# Side-chain swaps in a nanobody against a LytTr domain-containing protein

Target, a LytTr DNA-binding domain-containing protein from Paenibacillus sophorae: MKSFIVCKWDGEKMSDEAEWISLDEIDYINTESTKKEKSFKVYYTSRGRFRNCTSVDKEYALLEKEEGMVKIDRGILANLNKKPDYDHKYDLLIYESKNQTKRTITVAEKRVQAVKDYLERLFKKKV

Starting binder, a nanobody (VHH): EVQLVESGGGQVETGGSLRLSCQASGSISRFLFVAWFRQRPGKEREFVATIFIADSFTTYGSSVKGRFTISRDNAKSTVYLQMNSLKPEDTAVYYCYAEGRSSDSWGQGTQVTVSS

Co-folded model of the target and the binder:
Amino acid sequence: MKSFIVCKWDGEKMSDEAEWISLDEIDYINTESTKKEKSFKVYYTSRGRFRNCTSVDKEYALLEKEEGMVKIDRGILANLNKKPDYDHKYDLLIYESKNQTKRTITVAEKRVQAVKDYLERLFKKKV
Amino acid sequence: EVQLVESGGGQVETGGSLRLSCQASGSISRFLFVAWFRQRPGKEREFVATIFIADSFTTYGSSVKGRFTISRDNAKSTVYLQMNSLKPEDTAVYYCYAEGRSSDSWGQGTQVTVSS
């Protein structure tokens, strides 16, 4: 099922929190403008109107509700469900492509415990 | 699917040592971690030790820390649990567990019995 991260829109203000809508909820999409912003999509549904959230923070907050989606630094959300390797000495997450190319991301010091907490939950699921 | 076979269990006196082996049917270099769990008589399964394959980082349950050591040999596709200073309360079935990226595997278990 295809879904979109959106904020409820009343024509003037968007909601403080992001939410999901599915493609099959959408009646039609219109390109609209305001005095301050040109050319954004508005999704028309039976539950009301929605638009793209203009704040990354709102979208990240929604994504963080998903198990294994963990904030590891300012502006960085990691998917730990992909089971990246973790370098405990340097606090790096290591993701690998099929061609064995490695991509590393540093976990900020204040976020290290959140990553360790997720790894510990993997153990607890086995007891 | 990778298969795990534990070995090295048996009977030993209090204060003795045993080394358990967990041999995988394929390479262990791609696992996230390999762990040992145990189930003592009348108790739920509990965590014993883990080794993260990429960096060899290890963790231990509080009741075994300082007495047990987990290690691995990638060339032999084997993870070990060296158990020293064994106590009667270490009597259990010991299980090897591997966390892969797309699947996970359990071994069949090996009995360790520590007599007083």

Every structure and outcome here is a computed prediction, with no affinity measurement behind it. Residues are numbered sequentially along each chain, not by an antibody scheme.

The site combines a target helix bearing Leu119, Leu122, Phe123 and Lys126, strand residues including Asp85, Asp87 and Glu96, and the loop residues Lys83 and His88. The starting binder meets it with all three complementarity-determining regions (CDRs) and part of its framework. Each trial makes its swaps in the current lead, the best binder up to that point, and is compared with it.

## Trial 1: p.Phe57Trp

Swapping in p.Phe57Trp is predicted to leave the nanobody a stronger binder. In CDR2, both the old phenylalanine and the new tryptophan rest against target His88. The partner is unchanged, so the gain may come from the broader indole ring covering the histidine better. Trp57 is carried forward.

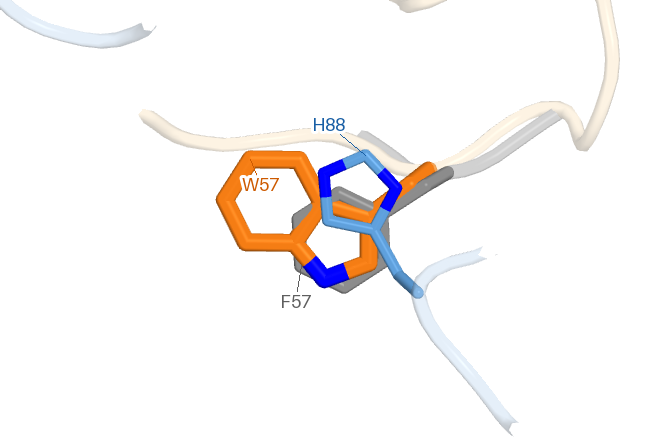
The p.Phe57Trp swap beside target His88, with the old side chain in gray, the new one in orange and the target in blue. Here and below, any dashes link polar atoms that lie close in one sampled model; the text counts only contacts that most of the models share.

## Trial 2: p.Tyr97Gln and p.Arg101Thr

The predicted consequence of p.Tyr97Gln with p.Arg101Thr is greatly weakened binding. In the lead's CDR3, Tyr97 lies against and hydrogen-bonds to target Lys126, while Arg101 forms a salt bridge with target Asp85. The variant, lacking both the ring and the charge, cannot be placed reliably on the target. Either loss could be responsible, and neither swap is kept.

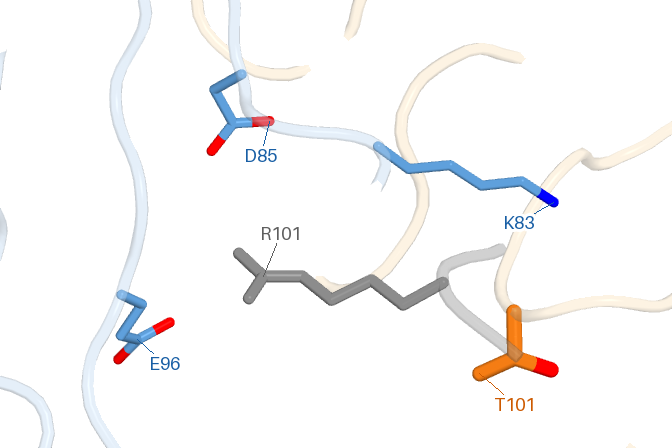
The p.Arg101Thr swap, overlaid on the earlier pose, with target Lys83, Asp85 and Glu96.

## Trial 3: p.Asp104Tyr

The computed outcome of p.Asp104Tyr is a large loss of binding. Asp104 in CDR3 pairs with the positive charge of target Lys126, which a bulky, neutral tyrosine cannot do. No dependable bound arrangement emerges, suggesting that this position needs its carboxylate. Asp104 stays.

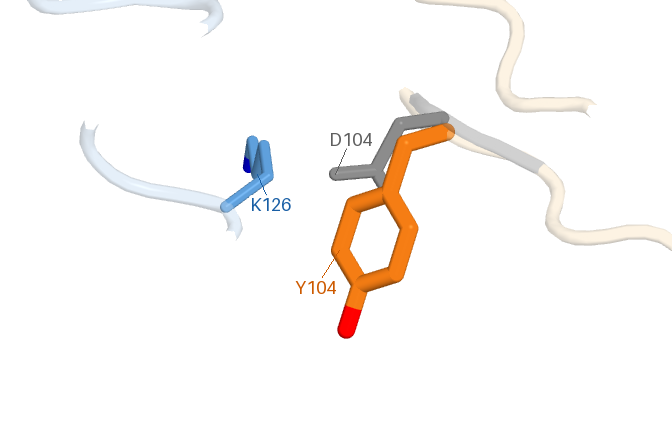
The p.Asp104Tyr swap, overlaid on the earlier pose, near target Lys126.

## Trial 4: p.Phe52Ile and p.Trp57Tyr

Together, p.Phe52Ile and p.Trp57Tyr amount to a severe downgrade in predicted binding. Phe52 in CDR2 spans target His88, Leu119 and Phe123, and Trp57 also touches His88. Both side chains shrink, and the variant's position becomes uncertain. This trial alone cannot apportion the loss, and the current lead stands.

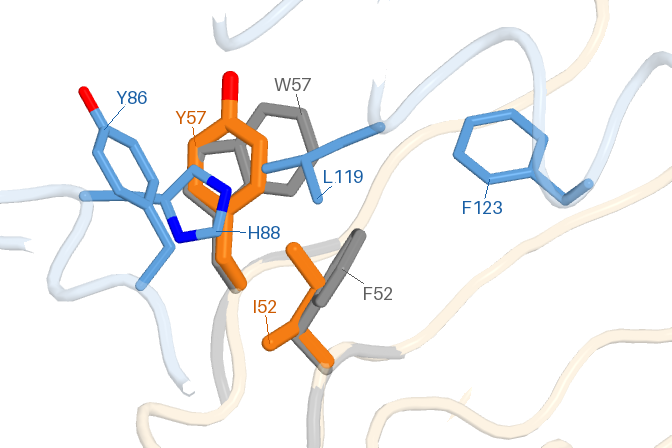
The p.Phe52Ile and p.Trp57Tyr swaps, overlaid on the earlier pose, with target Tyr86, His88, Leu119 and Phe123.

## Trial 5: p.Ala54Phe

When p.Ala54Phe is introduced, the modelled complex is tighter. Alanine at this CDR2 position touches only target Asp85, whereas phenylalanine extends across Asp85, Asp87 and Ile94. The larger side chain probably buries strand surface that a methyl group leaves exposed. Phe54 joins Trp57 in the current lead.

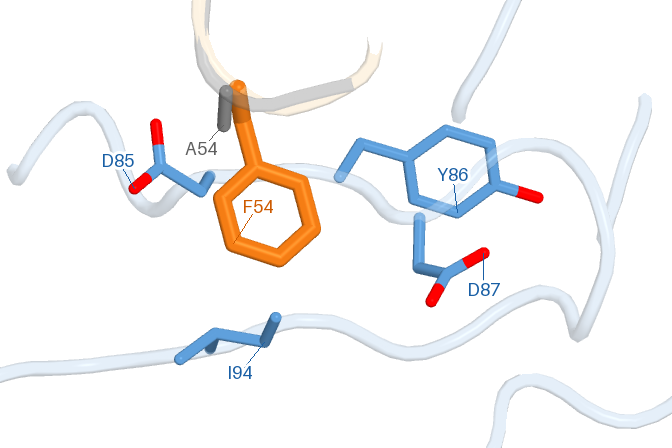
The p.Ala54Phe swap with target Asp85, Tyr86, Asp87 and Ile94.

## Trial 6: p.Phe54Ser and p.Trp57Phe

Swapping in p.Phe54Ser and p.Trp57Phe is expected to leave a weaker binder. Ser54 keeps target Asp85 but gives up Asp87 and Ile94, while Phe57 still meets His88. Elsewhere, binder Leu32 loses target Lys83, and binder Thr59 loses target Phe123. The pair roughly undoes both earlier gains, so each swap may contribute. Both are discarded.

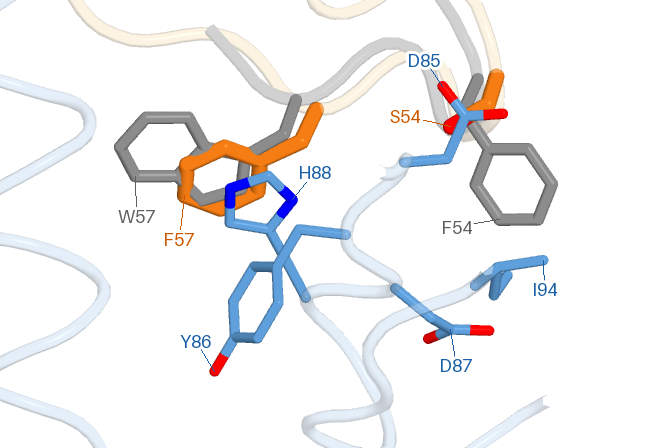
The p.Phe54Ser and p.Trp57Phe swaps with target Asp85, Tyr86, Asp87, His88 and Ile94.

## Trial 7: p.Arg101Ser

The consequence of p.Arg101Ser is sharply weakened binding in the prediction. Arg101 hydrogen-bonds to the backbone of target Lys83 and forms a salt bridge with Asp85. Short, uncharged serine yields no trustworthy placement of the binder. As with the threonine variant, the result points to a need for reach and positive charge. The lead is unchanged.

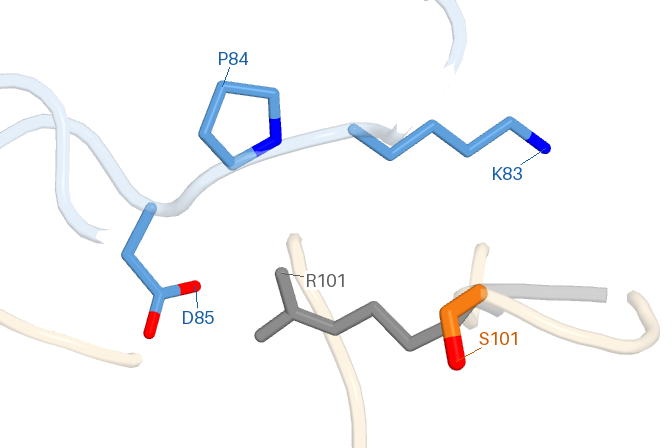
The p.Arg101Ser swap with target Lys83, Pro84 and Asp85.

## Trial 8: p.Thr50Tyr

The outcome of p.Thr50Tyr is a predicted loss of binding. Tyrosine at this CDR2 position touches target Phe123, as threonine does. However, binder Phe52 and Thr59 both lose Phe123, and binder Leu32 loses target Lys83. The large ring appears to crowd out its neighbors, so Thr50 stays.

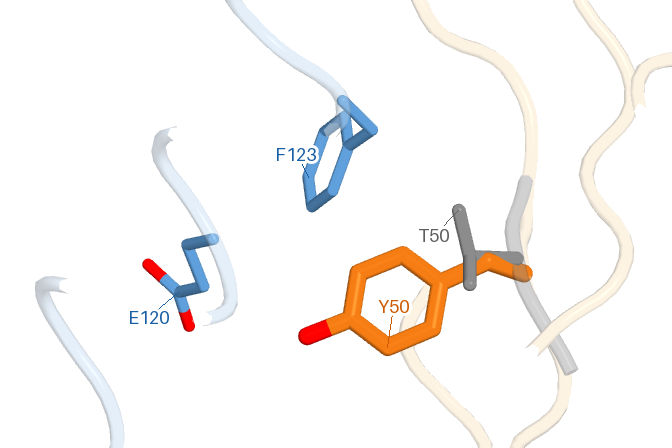
The p.Thr50Tyr swap with target Glu120 and Phe123.

## Trial 9: p.Glu99Asp and p.Arg101Lys

The pair p.Glu99Asp and p.Arg101Lys is an upgrade to computed binding. Both CDR3 swaps conserve charge. Asp99 retains the salt bridge to target Lys83 and now also sits against that residue. Lys101 retains the bridge to target Asp85 and trades a backbone hydrogen bond with Lys83 for close contact. The more compact side chains may fit more snugly, although neither can be credited alone. Both enter the current lead.

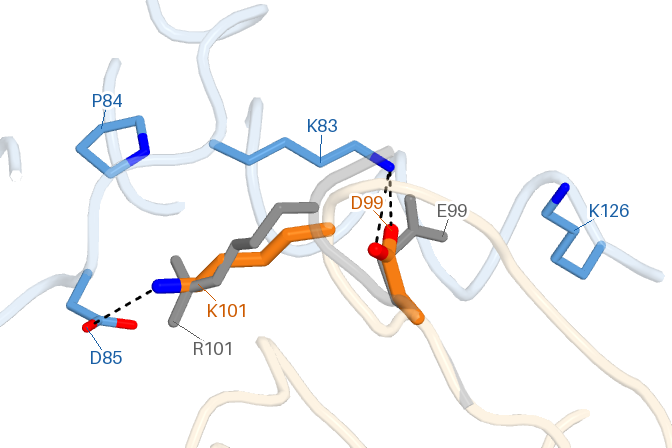
The p.Glu99Asp and p.Arg101Lys swaps with target Lys83, Pro84, Asp85 and Lys126.

## Trial 10: p.Leu32Phe and p.Asp99Glu

When p.Leu32Phe and p.Asp99Glu are introduced, the predicted complex is much weaker. In CDR1, Phe32 adds target Pro84 and Leu119 to leucine's contact with Lys83. Glu99 keeps its Lys83 contacts and adds a salt bridge to target Lys126, and binder Arg45 reaches target Val127. Against these gains, the bridge from binder Arg30 to target Glu96 disappears. The contacts do not readily explain so large a drop, and neither swap is retained.

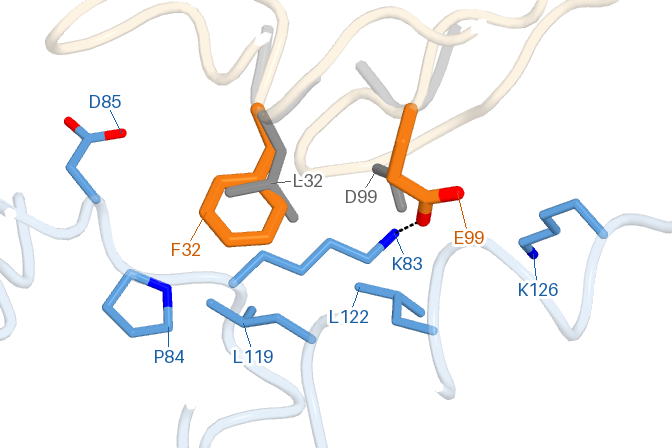
The p.Leu32Phe and p.Asp99Glu swaps with target Lys83, Pro84, Asp85, Leu119, Leu122 and Lys126.

## Trial 11: p.Trp57Leu

Swapping in p.Trp57Leu is predicted to leave a far weaker binder. The indole that lies against target His88 becomes a branched aliphatic group, and the model finds no convincing complex. Since phenylalanine and tryptophan both support that contact, a flat aromatic face seems to matter more than hydrophobicity alone. Trp57 remains.

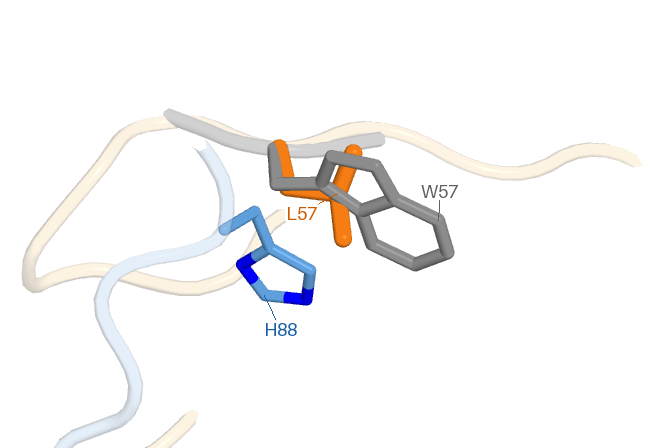
The p.Trp57Leu swap, overlaid on the earlier pose, beside target His88.

## Trial 12: p.Phe33His

The expected consequence of p.Phe33His is greatly weakened binding. Phe33 in CDR1 nestles against Leu122 and Phe123 of the target helix. With histidine, the bound orientation is unresolved. Its smaller, polar ring is presumably a poor match for this nonpolar patch, and the lead keeps Phe33.

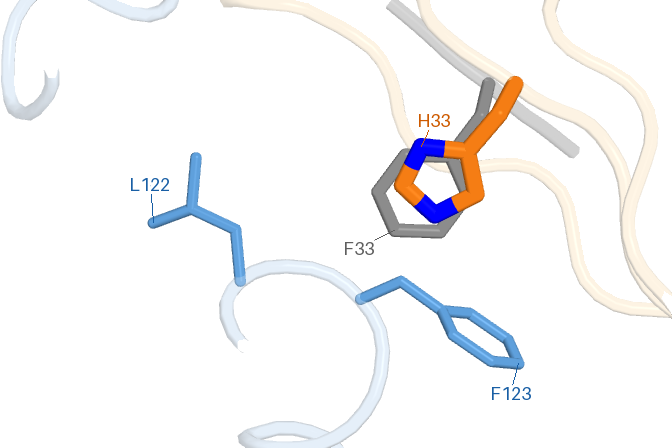
The p.Phe33His swap with target Leu122 and Phe123.

## Trial 13: p.Asp99Asn

The modelled outcome of p.Asp99Asn is a large loss of binding. Asp99 touches target Lys83 and forms a salt bridge with it. Asparagine has nearly the same shape but no charge, and the variant has no reliable docking position. This implicates the charge itself. The swap is dropped.

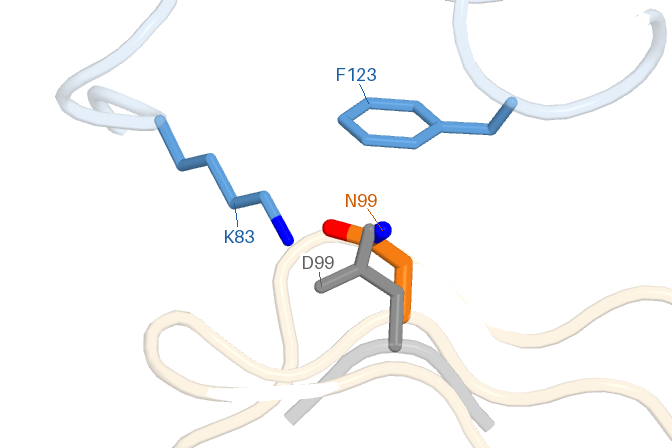
The p.Asp99Asn swap with target Lys83 and Phe123.

## Trial 14: p.Asp99Ser

The p.Asp99Ser swap is a steep downgrade to predicted binding. Serine can form hydrogen bonds but cannot replace the ion pair with target Lys83, and the binder's placement is again uncertain. The two neutral replacements together support a need for an acid here. Asp99 stays.

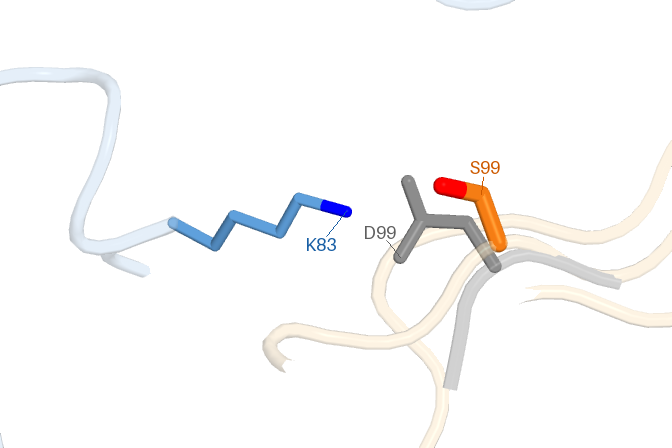
The p.Asp99Ser swap, overlaid on the earlier pose, near target Lys83.

## Trial 15: p.Phe54Leu

When p.Phe54Leu is introduced, the complex is predicted to be about as tight as before. Leucine keeps target Asp85 and Asp87 but falls short of Ile94. A sizeable nonpolar side chain therefore seems sufficient, with neither the ring nor the Ile94 contact essential. Without a clear gain, the current lead retains Phe54.

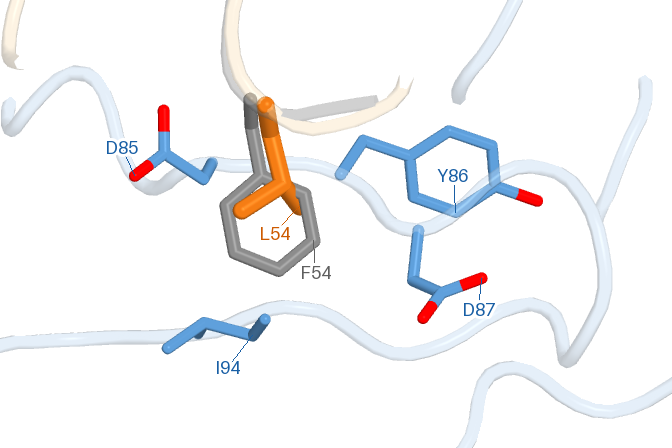
The p.Phe54Leu swap with target Asp85, Tyr86, Asp87 and Ile94.

## Trial 16: p.Phe52Ile

Swapping in p.Phe52Ile alone is expected to leave a much weaker binder. Isoleucine keeps target Leu119 and picks up Lys116, but loses His88 and Phe123. Binder Lys101 gains a salt bridge to target Glu96 as Arg30 loses its own. Binder Phe47 also leaves target Lys124, and binder Asp55 loses a hydrogen bond to His88. These scattered changes suggest that the Phe52 ring holds the interface in register, so it stays.

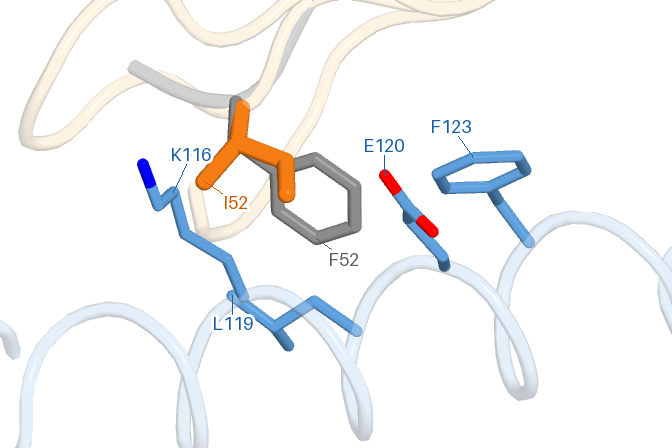
The p.Phe52Ile swap, with the old binder overlaid on the new pose, among target Lys116, Leu119, Glu120 and Phe123.

## Trial 17: p.Thr50Ser and p.Tyr97Gln

The computed consequence of p.Thr50Ser with p.Tyr97Gln is severely weakened binding. Serine removes a methyl group beside target Phe123, and glutamine removes the ring that lies along target Lys126. No credible bound model results. Both variants containing Gln97 fare badly, which casts suspicion on it, but it is never tested alone. The lead is unchanged.

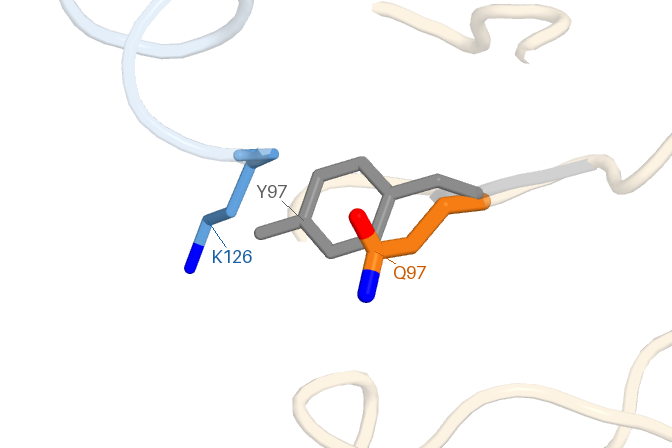
The p.Tyr97Gln swap, overlaid on the earlier pose, near target Lys126.

## Trial 18: p.Trp57Tyr

The predicted outcome of p.Trp57Tyr is no real change in binding. Tyrosine preserves the contact with target His88, although binder Thr59 loses target Phe123. This fits a preference for a large aromatic side chain and, with trial 16, suggests that Ile52 drives the loss in trial 4. Trp57 is retained.

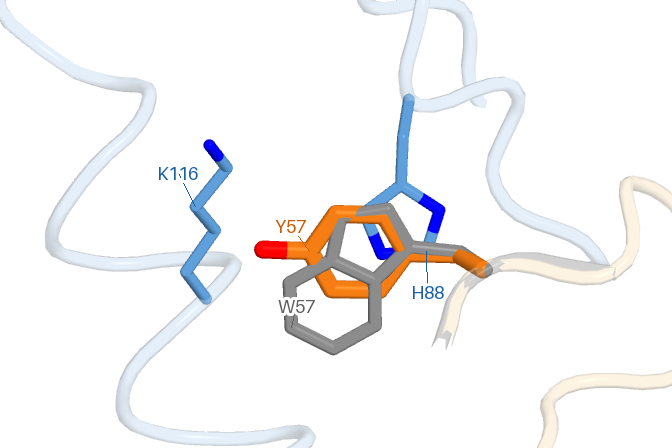
The p.Trp57Tyr swap with target His88 and Lys116.

## The final design

The best design overall comes from trial 9 and carries p.Ala54Phe, p.Phe57Trp, p.Glu99Asp and p.Arg101Lys. Its predicted binding is far better than that of the starting binder, although its interface is modelled with only moderate confidence.

Final binder: EVQLVESGGGQVETGGSLRLSCQASGSISRFLFVAWFRQRPGKEREFVATIFIFDSWTTYGSSVKGRFTISRDNAKSTVYLQMNSLKPEDTAVYYCYADGKSSDSWGQGTQVTVSS

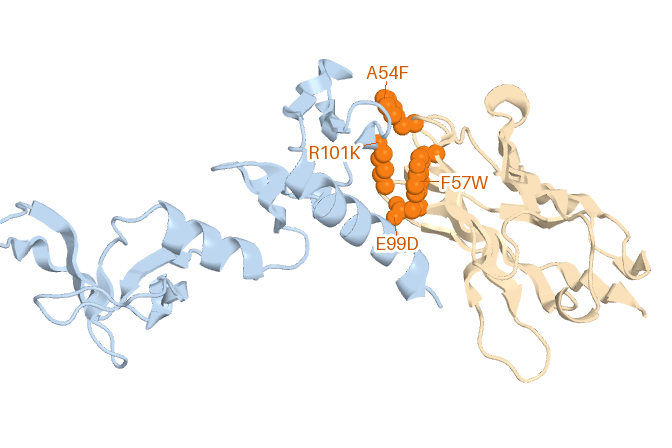
The final complex, with the target in pale blue, the binder in pale orange and the side chains that differ from the start as orange spheres.

## What this target wants from a binder

The predictions favor aromatic cover for the target helix and His88. Binder Phe33 meets Leu122 and Phe123, while binder Phe52 links Leu119 and Phe123 to His88. Binder position 57 does best with tryptophan or tyrosine against His88, and position 54 with phenylalanine or leucine over target Asp85 and Asp87. Compact Thr50 appears to leave its neighbors room around target Phe123.

They also favor complementary charges in CDR3: an acid at 99 for target Lys83, a long basic side chain at 101 for target Asp85, and aspartate at 104 for target Lys126. Asp99 with Lys101 is the best combination tried. Binder Tyr97 and the bridge from binder Arg30 to target Glu96 look worth preserving, on less direct evidence.

The changes to avoid, according to the predictions, are neutralizing those CDR3 charges, replacing the ring at 52 or 57 with a branched aliphatic group, putting a polar ring at 33, and adding bulk at 50. Extra contacts alone do not ensure stronger predicted binding, particularly when established ones are lost.